# A minibinder against ribosome-binding factor A

A phenylalanine projects from a long helix of ribosome-binding factor A, an aromatic ring among mostly charged neighbours. The binder studied here is a helical protein of 86 residues. All structures and outcomes are computational predictions, and real binding may differ.

Target: MPSPEATAMSRRTERVSNLIRNTLGPILLAKISDPRFDPVATSITRVEVPEDLLTARVYISVAGDQKNQNKTIKALRHAAGYLQEQMMTRIQLRHTPRLDFQIDQKLKKTMETLNILAEVTEEFRKKQQSTEPHQSPKTTDQ

Starting binder: SPREAKNAAILAWFKEQLAEIFAGLPKYDAALNKVMEAGTLEGAFPALRKLILAVHNNPDPADYDRDIEITENIKEVLREVKKMIQ

A model of the two together, with the target as the first chain:
């Protein structure tokens, strides 16, 4: 069982993570001019901050294919120092964490799994219909 | 009938795989139980969709890598189900 101090540190890192997310969102929308970056297609999905608070891992979702995802992550990594500076002017932290941008793999894997479920569901429905003629009890003459 | 027996066996195997994947994870019990209550594969699939989304929507960063692994394991179970319904 974690100690009360370990739990308090988790709440602190959660608060810092939310503060960073809420501050970076508008900055990404308004302050990047790199043509590789489309602010409408990009969302911050989560922010992780380790207990030392020296780095912030920023997970992003990017609409479009793998090439668009790669372009966007490169633009954000190129701008990481600038974005840290923009964040520093808006946040009152003892030290502003270094930004580490990552593609949100959780969303990608979830969508892949949901797609397979949809395929299985449809294949099962087709198999049931192809060998069991339309049942009359649920569509009886009433 | 042979088809009903086959589908019941697939459902039982499927539920066993999910119980193993979610062993020791009480956070997901409510959504998992909806799948376990299903009496047919057709009924289980909508409940599984909700379970997949419950894992996806967990905001706890400590669970990030574990939840990706859970999601991948569900995908592999579904691939096996797909083979079985052929």
């Amino acid at each position: 069982m974690p100690s009360p101090e370990a739990t308090a540190m988790s709440r602190r890192t959660e608060r810092v993570s939310n503060l960073i997310r809420n501050t970076l969102g508008p900055i990404l929308l308004a302050k990047i001019s790199d043509p590789r970056f489309d602010p409408v297609a990009t969302s911050i999905t989560r922010v992780e901050v380790p207990e030392d608070l020296l780095t912030a891992r920023v997970y992003i979702s990017v609409a479009g294919d793998q090439k668009n995802q790669n372009k966007t992550i490169k633009a954000l990594r190129h701008a990481a120092g600038y974005l840290q500076e923009q964040m520093m002017t808006r946040i009152q932290l003892r030290h502003t964490p270094r930004l580490d941008f990552q593609i949100d793999q959780k969303l990608k894997k979830t969508m892949e799994t949901l797609n397979i479920l949809a395929e299985v569901t449809e294949e099962f429905r087709k198999k049931q219909q192809s060998t069991e003629p339309h049942q009359s009890p649920k569509t009886t003459d009433q | 009938s042979p088809r009903e027996a086959k589908n019941a066996a697939i459902l039982a195997w499927f539920k066993e795989q999910l119980a193993e994947i979610f062993a020791g994870l009480p956070k997901y019990d409510a959504a998992l139980n909806k799948v376990m209550e299903a009496g047919t594969l057709e009924g289980a699939f909508p409940a599984l969709r909700k379970l997949i989304l419950a894992v996806h929507n967990n905001p706890d960063p400590a669970d990030y890598d574990r939840d990706i692994e859970i999601t991948e394991n569900i995908k592999e179970v579904l691939r096996e189900v797909k083979k079985m319904i052929q």

The ring is target F124, which shares a helical face with T113, L117 and V120. Binder helices 3 and 4 lie along this face, and the start of helix 4 reaches target strands bearing R46 and Y59. Each variant is made from, and compared with, the reference: the best design so far, initially the starting binder.

## R3F/Q86R

Computed against the reference, R3F/Q86R is flat for binding. In binder helix 1, F3 loses arginine's hydrogen bond to target T131 but rests against Q128 and T131. At the binder's C terminus, R86 gives up a hydrogen bond to target E123.

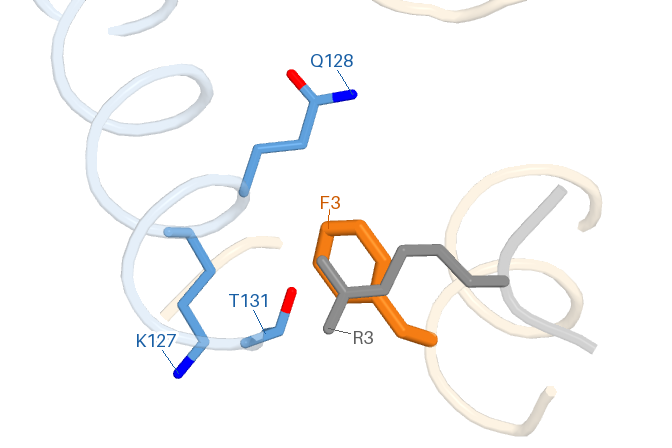
R3F, with the old side chain gray, the new one orange, and target K127, Q128 and T131 blue. The close-ups each come from a single predicted structure, whose polar contacts are dashed; a bond that most other predictions lack is treated as absent in the text.

## I68T/Q86N

If the binder carries I68T/Q86N, it is predicted to bind about as strongly. In helix 4, the smaller T68 still meets target Q105 and K106 and adds K109. Binder N86 preserves the amide hydrogen bond to target E123.

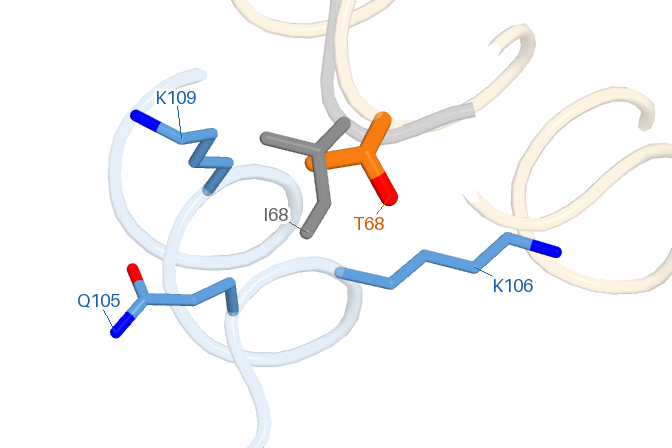
I68T beside target Q105, K106 and K109.

## V55Q/P59E/I85N

The V55Q/P59E/I85N variant's engagement with the target likely remains steady. Binder position 55 keeps its backbone hydrogen bond to target K106, and loop residue 59 still only grazes target R46. Binder N85 stays against target F124 while hydrogen-bonding to the E123 backbone.

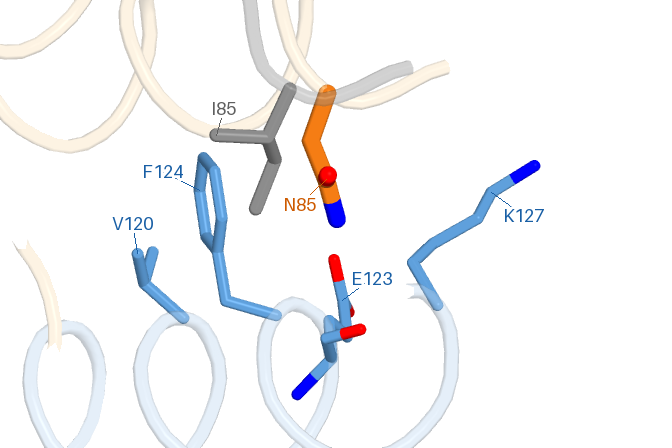
I85N with target V120, E123, F124 and K127.

## F45H/I74V/I85R

With F45H/I74V/I85R, the binder likely ranks far below the reference. Originally, F45 in binder helix 3 covers target L117, V120, T121 and F124, while the two isoleucines meet target T113, E123 and F124. The variant cannot be placed reliably, so lost hydrophobic packing is only an inference, and no single mutation can be blamed.

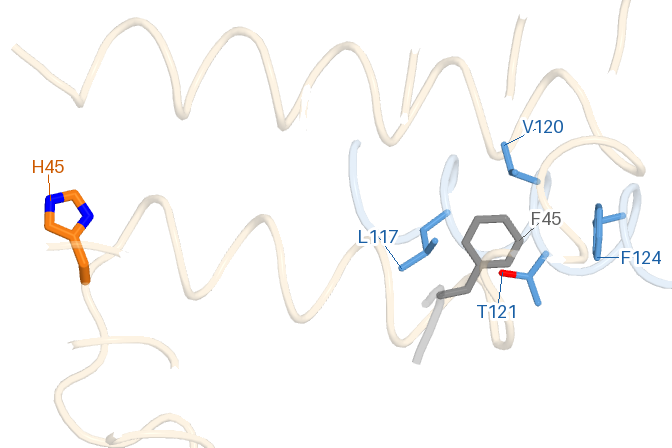
F45H laid onto the reference pose, with target L117, V120, T121 and F124.

## R3A/P61A/Q86R

When R3A/P61A/Q86R enters the binder, predicted affinity holds. Hydrogen bonds to target T131 and E123 disappear again, suggesting that these terminal contacts are dispensable. Binder position 61 remains at the fringe of target R46 and E48.

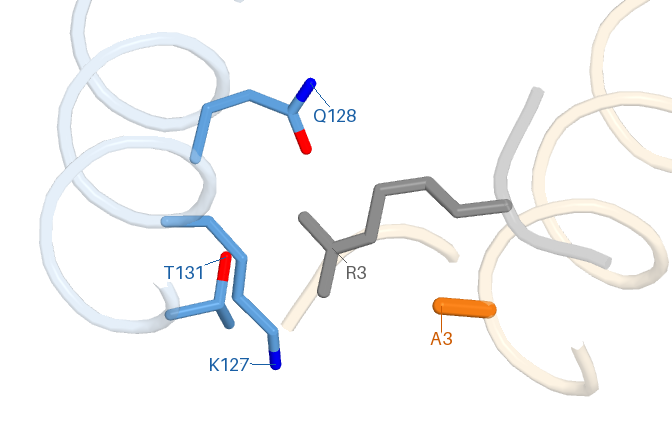
R3A near target K127, Q128 and T131.

## F14M/A31Y/M36Q

The computed effect of F14M/A31Y/M36Q on binding is neutral. These positions in binder helices 1 and 2 make no persistent contact with the target before or after mutation.

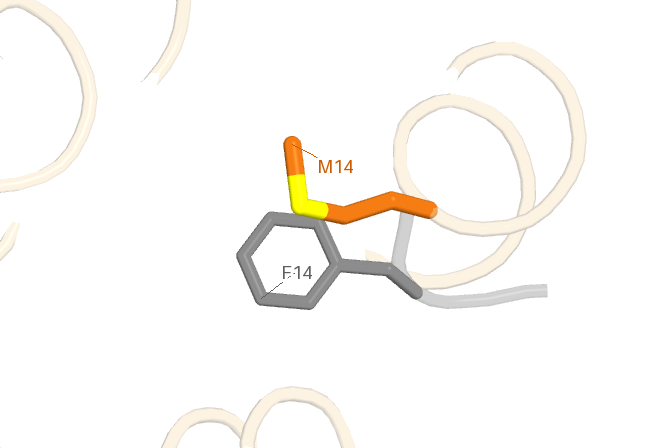
F14M, with no target residue close enough to draw.

## E42F/Q86R

Given E42F/Q86R, the binder is expected to bind about as well as before. In helix 3, F42 extends glutamate's contact with target F124 to T121 and R125, while binder R86 makes a backbone hydrogen bond with target K127. The broader coverage brings no evident gain.

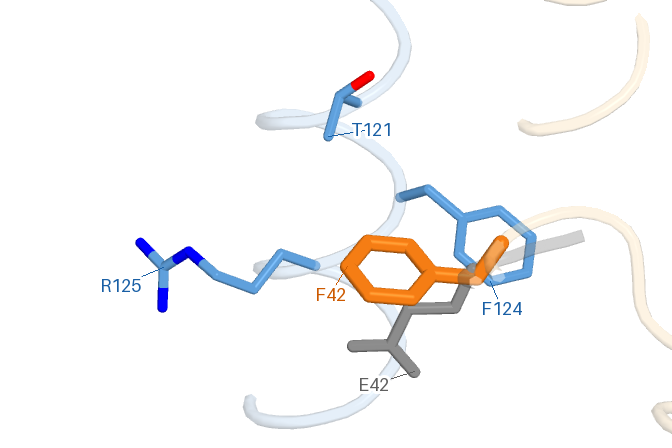
E42F with target T121, F124 and R125.

## A5K/Y64E

The A5K/Y64E variant's engagement likely intensifies, and it becomes the reference. In binder helix 4, Y64 lay against target R46, Y59 and K106 and hydrogen-bonded to D104. E64 instead forms a salt bridge with target R46, despite the nearby acidic E48. That pairing is a plausible explanation, since binder K5 has no lasting target contact, but neither mutation is tested alone.

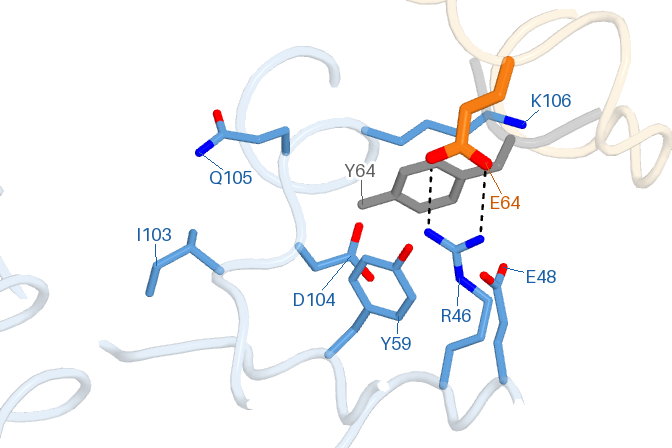
Y64E among target R46, E48, Y59, D104 and K106.

## E42V/E64D

With E42V/E64D, the binder likely ranks alongside the new reference. Binder V42 still touches target F124. The shorter D64 keeps the salt bridge to target R46 and adds one to K106, so either acid appears acceptable here.

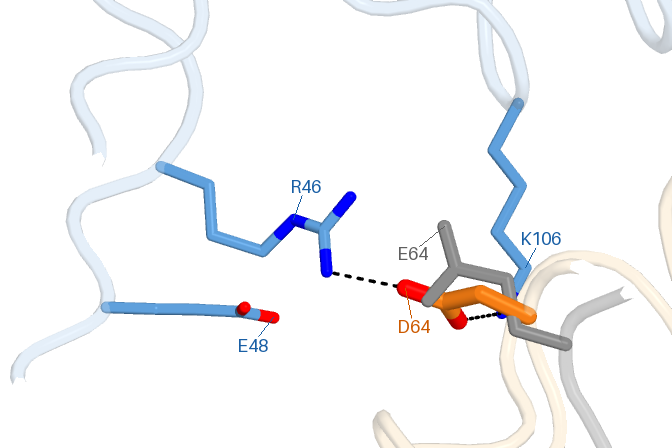
E64D with target R46, E48 and K106.

## K75L/V81I

When K75L/V81I is introduced, modelled affinity holds. In helix 4, L75 stays against target T113 and I116 but loses both a salt bridge to E112 and a like-charge approach to K109, changes that may offset each other. Binder position 81 still only brushes target V120.

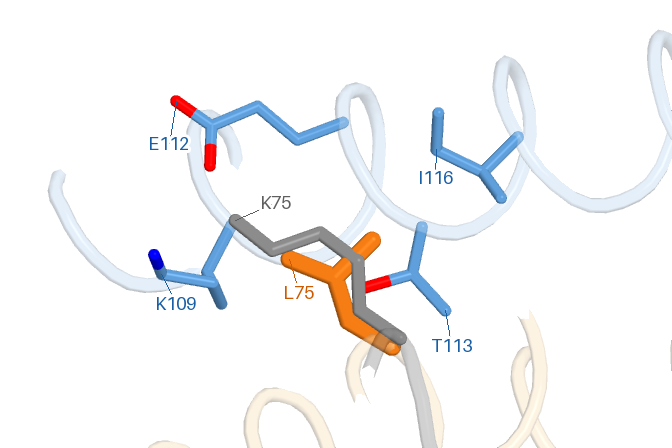
K75L facing target K109, E112, T113 and I116.

## P59D/E64R/K75G

Computed against the reference, P59D/E64R/K75G is positive for binding, and all three mutations are carried forward. Binder loop residue 59, previously without steady contact, takes over the salt bridge to target R46 and adds a backbone hydrogen bond. Binder R64 pairs with target D104 and leans on Y59, although it lies near the positive R46.

Binder G75 surrenders lysine's packing and its bridge to target E112, but also removes a positive charge near K109. The redistributed charges may suit the target better, though each mutation's share is unknown.

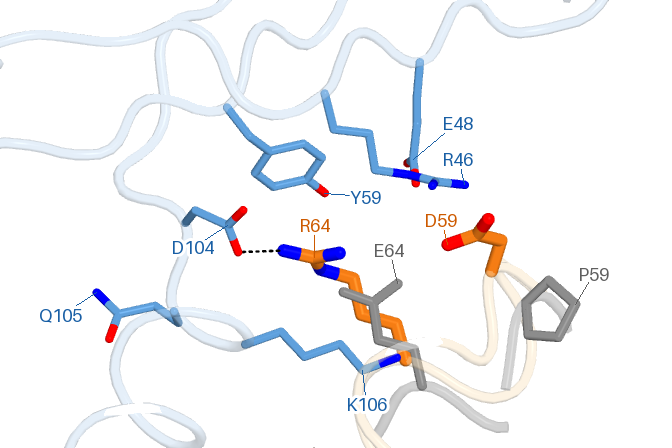
E64R and P59D among target R46, E48, Y59 and D104.

## S1R/D59I

If the binder takes S1R/D59I, it is predicted to bind about as strongly. Its first residue stays clear of the interface. I59 loses the salt bridge and hydrogen bond to target R46, which argues against those contacts alone explaining the preceding gain.

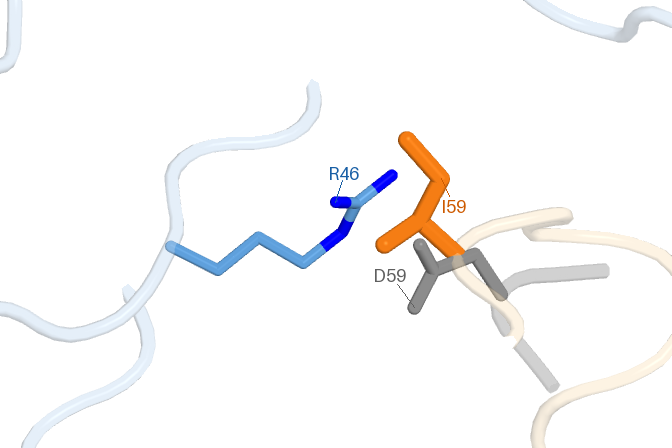
D59I beside target R46.

## N7W/R49Y/I68S

The N7W/R49Y/I68S variant's engagement likely fades sharply. In helix 1, W7 keeps target F124 and adds K127 and Q128. Binder position 49 shifts from target L117 to L114, and binder S68 exchanges packing against target Q105 and K106 for a hydrogen bond to K109. Disturbed packing may contribute, but the contacts do not readily explain so large a loss.

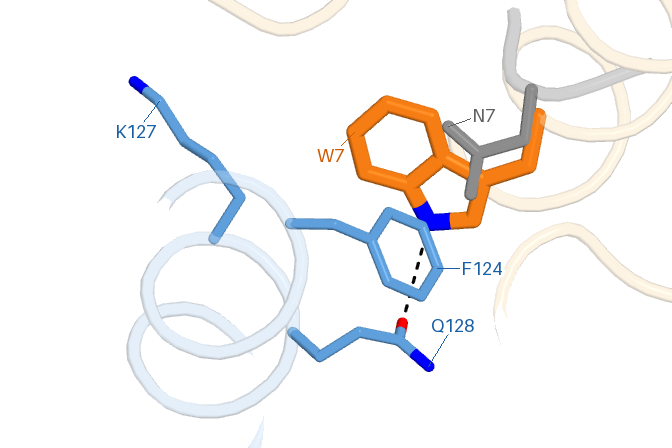
N7W with target F124, K127 and Q128.

## H56N/R64Y

With H56N/R64Y, the binder likely ranks below the reference. At the end of helix 3, N56 retains target T110 but loses histidine's contact with L107 and the backbone hydrogen bond to K106. Binder Y64 replaces the salt bridge to target D104 with hydrogen bonds to D104, Q105 and K106. Either change could be responsible.

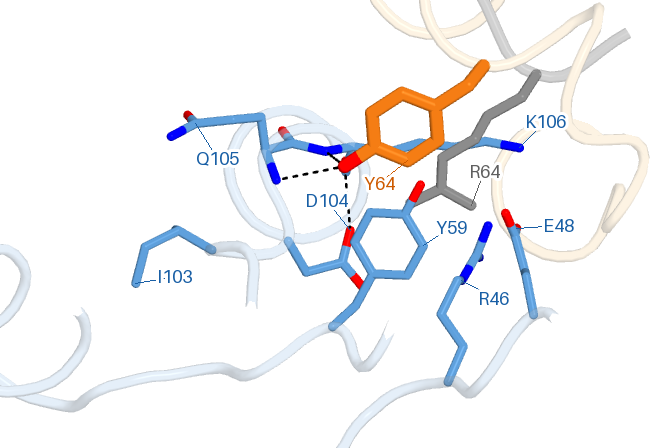
R64Y among target R46, Y59, D104, Q105 and K106.

## Q17K/A62D

When Q17K/A62D is added, expected affinity holds. Both mutations place charges, in binder helices 1 and 4, where neither old nor new side chains consistently reach the target.

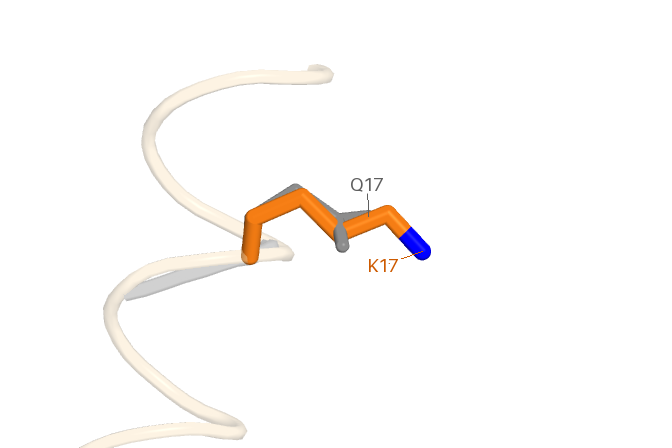
Q17K, with no target residue within drawing range.

## E42I/N58Y

The computed result for E42I/N58Y is essentially unchanged binding. Binder I42 settles against target F124, which glutamate only skims in the reference, and loop residue 58 keeps its backbone hydrogen bond to target K106. Binder R64 switches its salt bridge from target D104 to E48, suggesting that it has alternative partners.

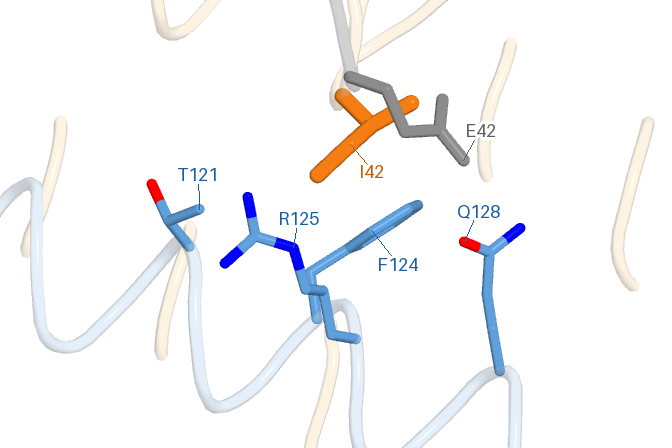
E42I near target T121, F124, R125 and Q128.

## F45M/I52R/V81A

If mutated by F45M/I52R/V81A, the binder is predicted to bind far less strongly. M45 hardly reaches the patch that phenylalanine covered. Binder R52 keeps target L114 but loses T113, and binder A81 loses a marginal contact with target V120. Removing the ring and bringing charge into a nonpolar contact are both plausible costs, but they are not separated.

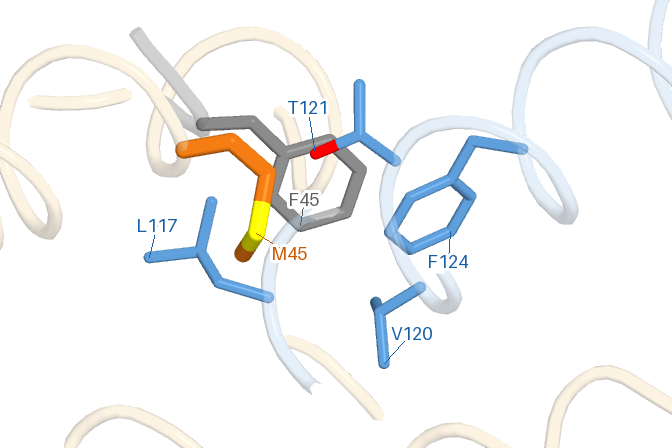
F45M facing target L117, V120, T121 and F124.

## R49M/D59Q/K82N

With R49M/D59Q/K82N, the binder likely stays level with the reference. Binder M49 loosens the contact with target L117, and binder Q59 hydrogen-bonds to target R46 in place of a salt bridge. In helix 4, N82 loses the bridges to target E119 and E123 but remains against V120.

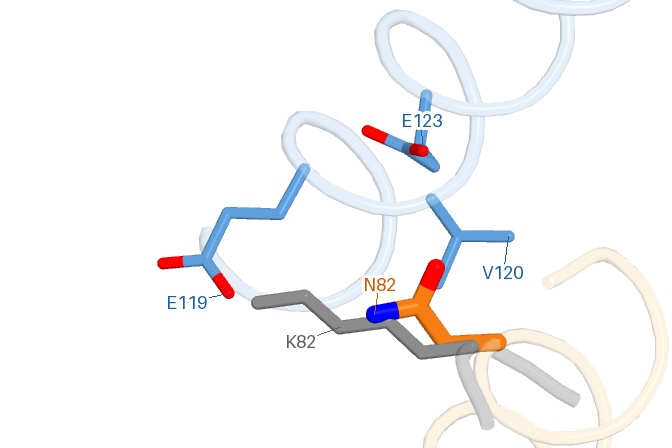
K82N with target E119, V120 and E123.

## K82V/I85W

When K82V/I85W goes into the binder, predicted affinity holds. V82 likewise keeps target V120 without the salt bridges, while binder W85 spreads from target F124 onto E123 and K127. This end of helix 4 appears tolerant of varied chemistry.

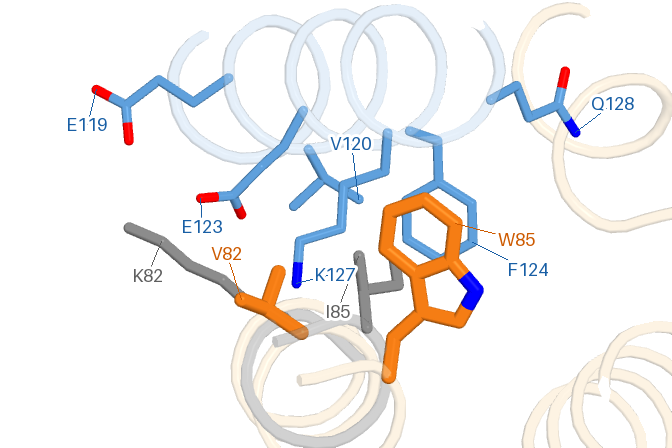
I85W and K82V along target E119, V120, E123, F124 and K127.

## What the target asks of a binder

The best design carries A5K/P59D/Y64R/K75G. It is predicted to bind far better than the starting binder, through a confidently modelled interface.

Final binder: SPREKKNAAILAWFKEQLAEIFAGLPKYDAALNKVMEAGTLEGAFPALRKLILAVHNNDDPADRDRDIEITENIGEVLREVKKMIQ

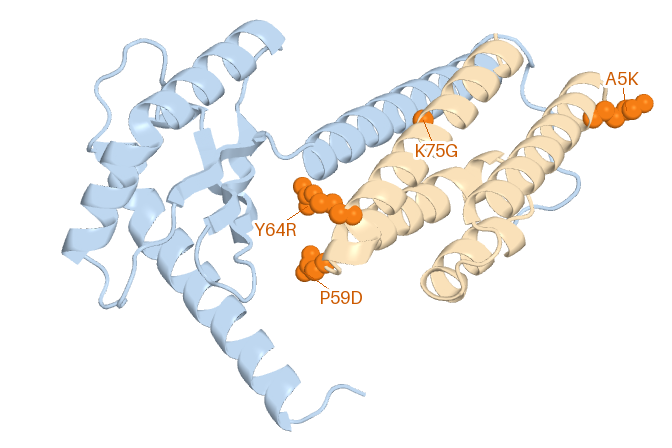
The final complex, with the target pale blue, the binder pale orange and side chains that differ from the start as orange spheres.

The predictions favor a nonpolar core along the target helix: binder F45 over target L117, V120, T121 and F124, supported by binder I52, I74 and L78 around target T113 to L117. They also favor keeping binder H56 against target K106, L107 and T110. Near target R46 and D104, both improvements place a charged residue at binder position 64, either glutamate or arginine with aspartate at 59, although that aspartate is replaceable.

Binder positions 3, 42, 82 and 86 accept varied side chains, and added bulk at these edges brings no predicted gain. The predictions disfavor combinations that replace F45 while shrinking or charging other nonpolar residues, as well as N7W/R49Y/I68S and H56N/R64Y. Because these mutations occur in groups, the cautions apply most firmly to the combinations.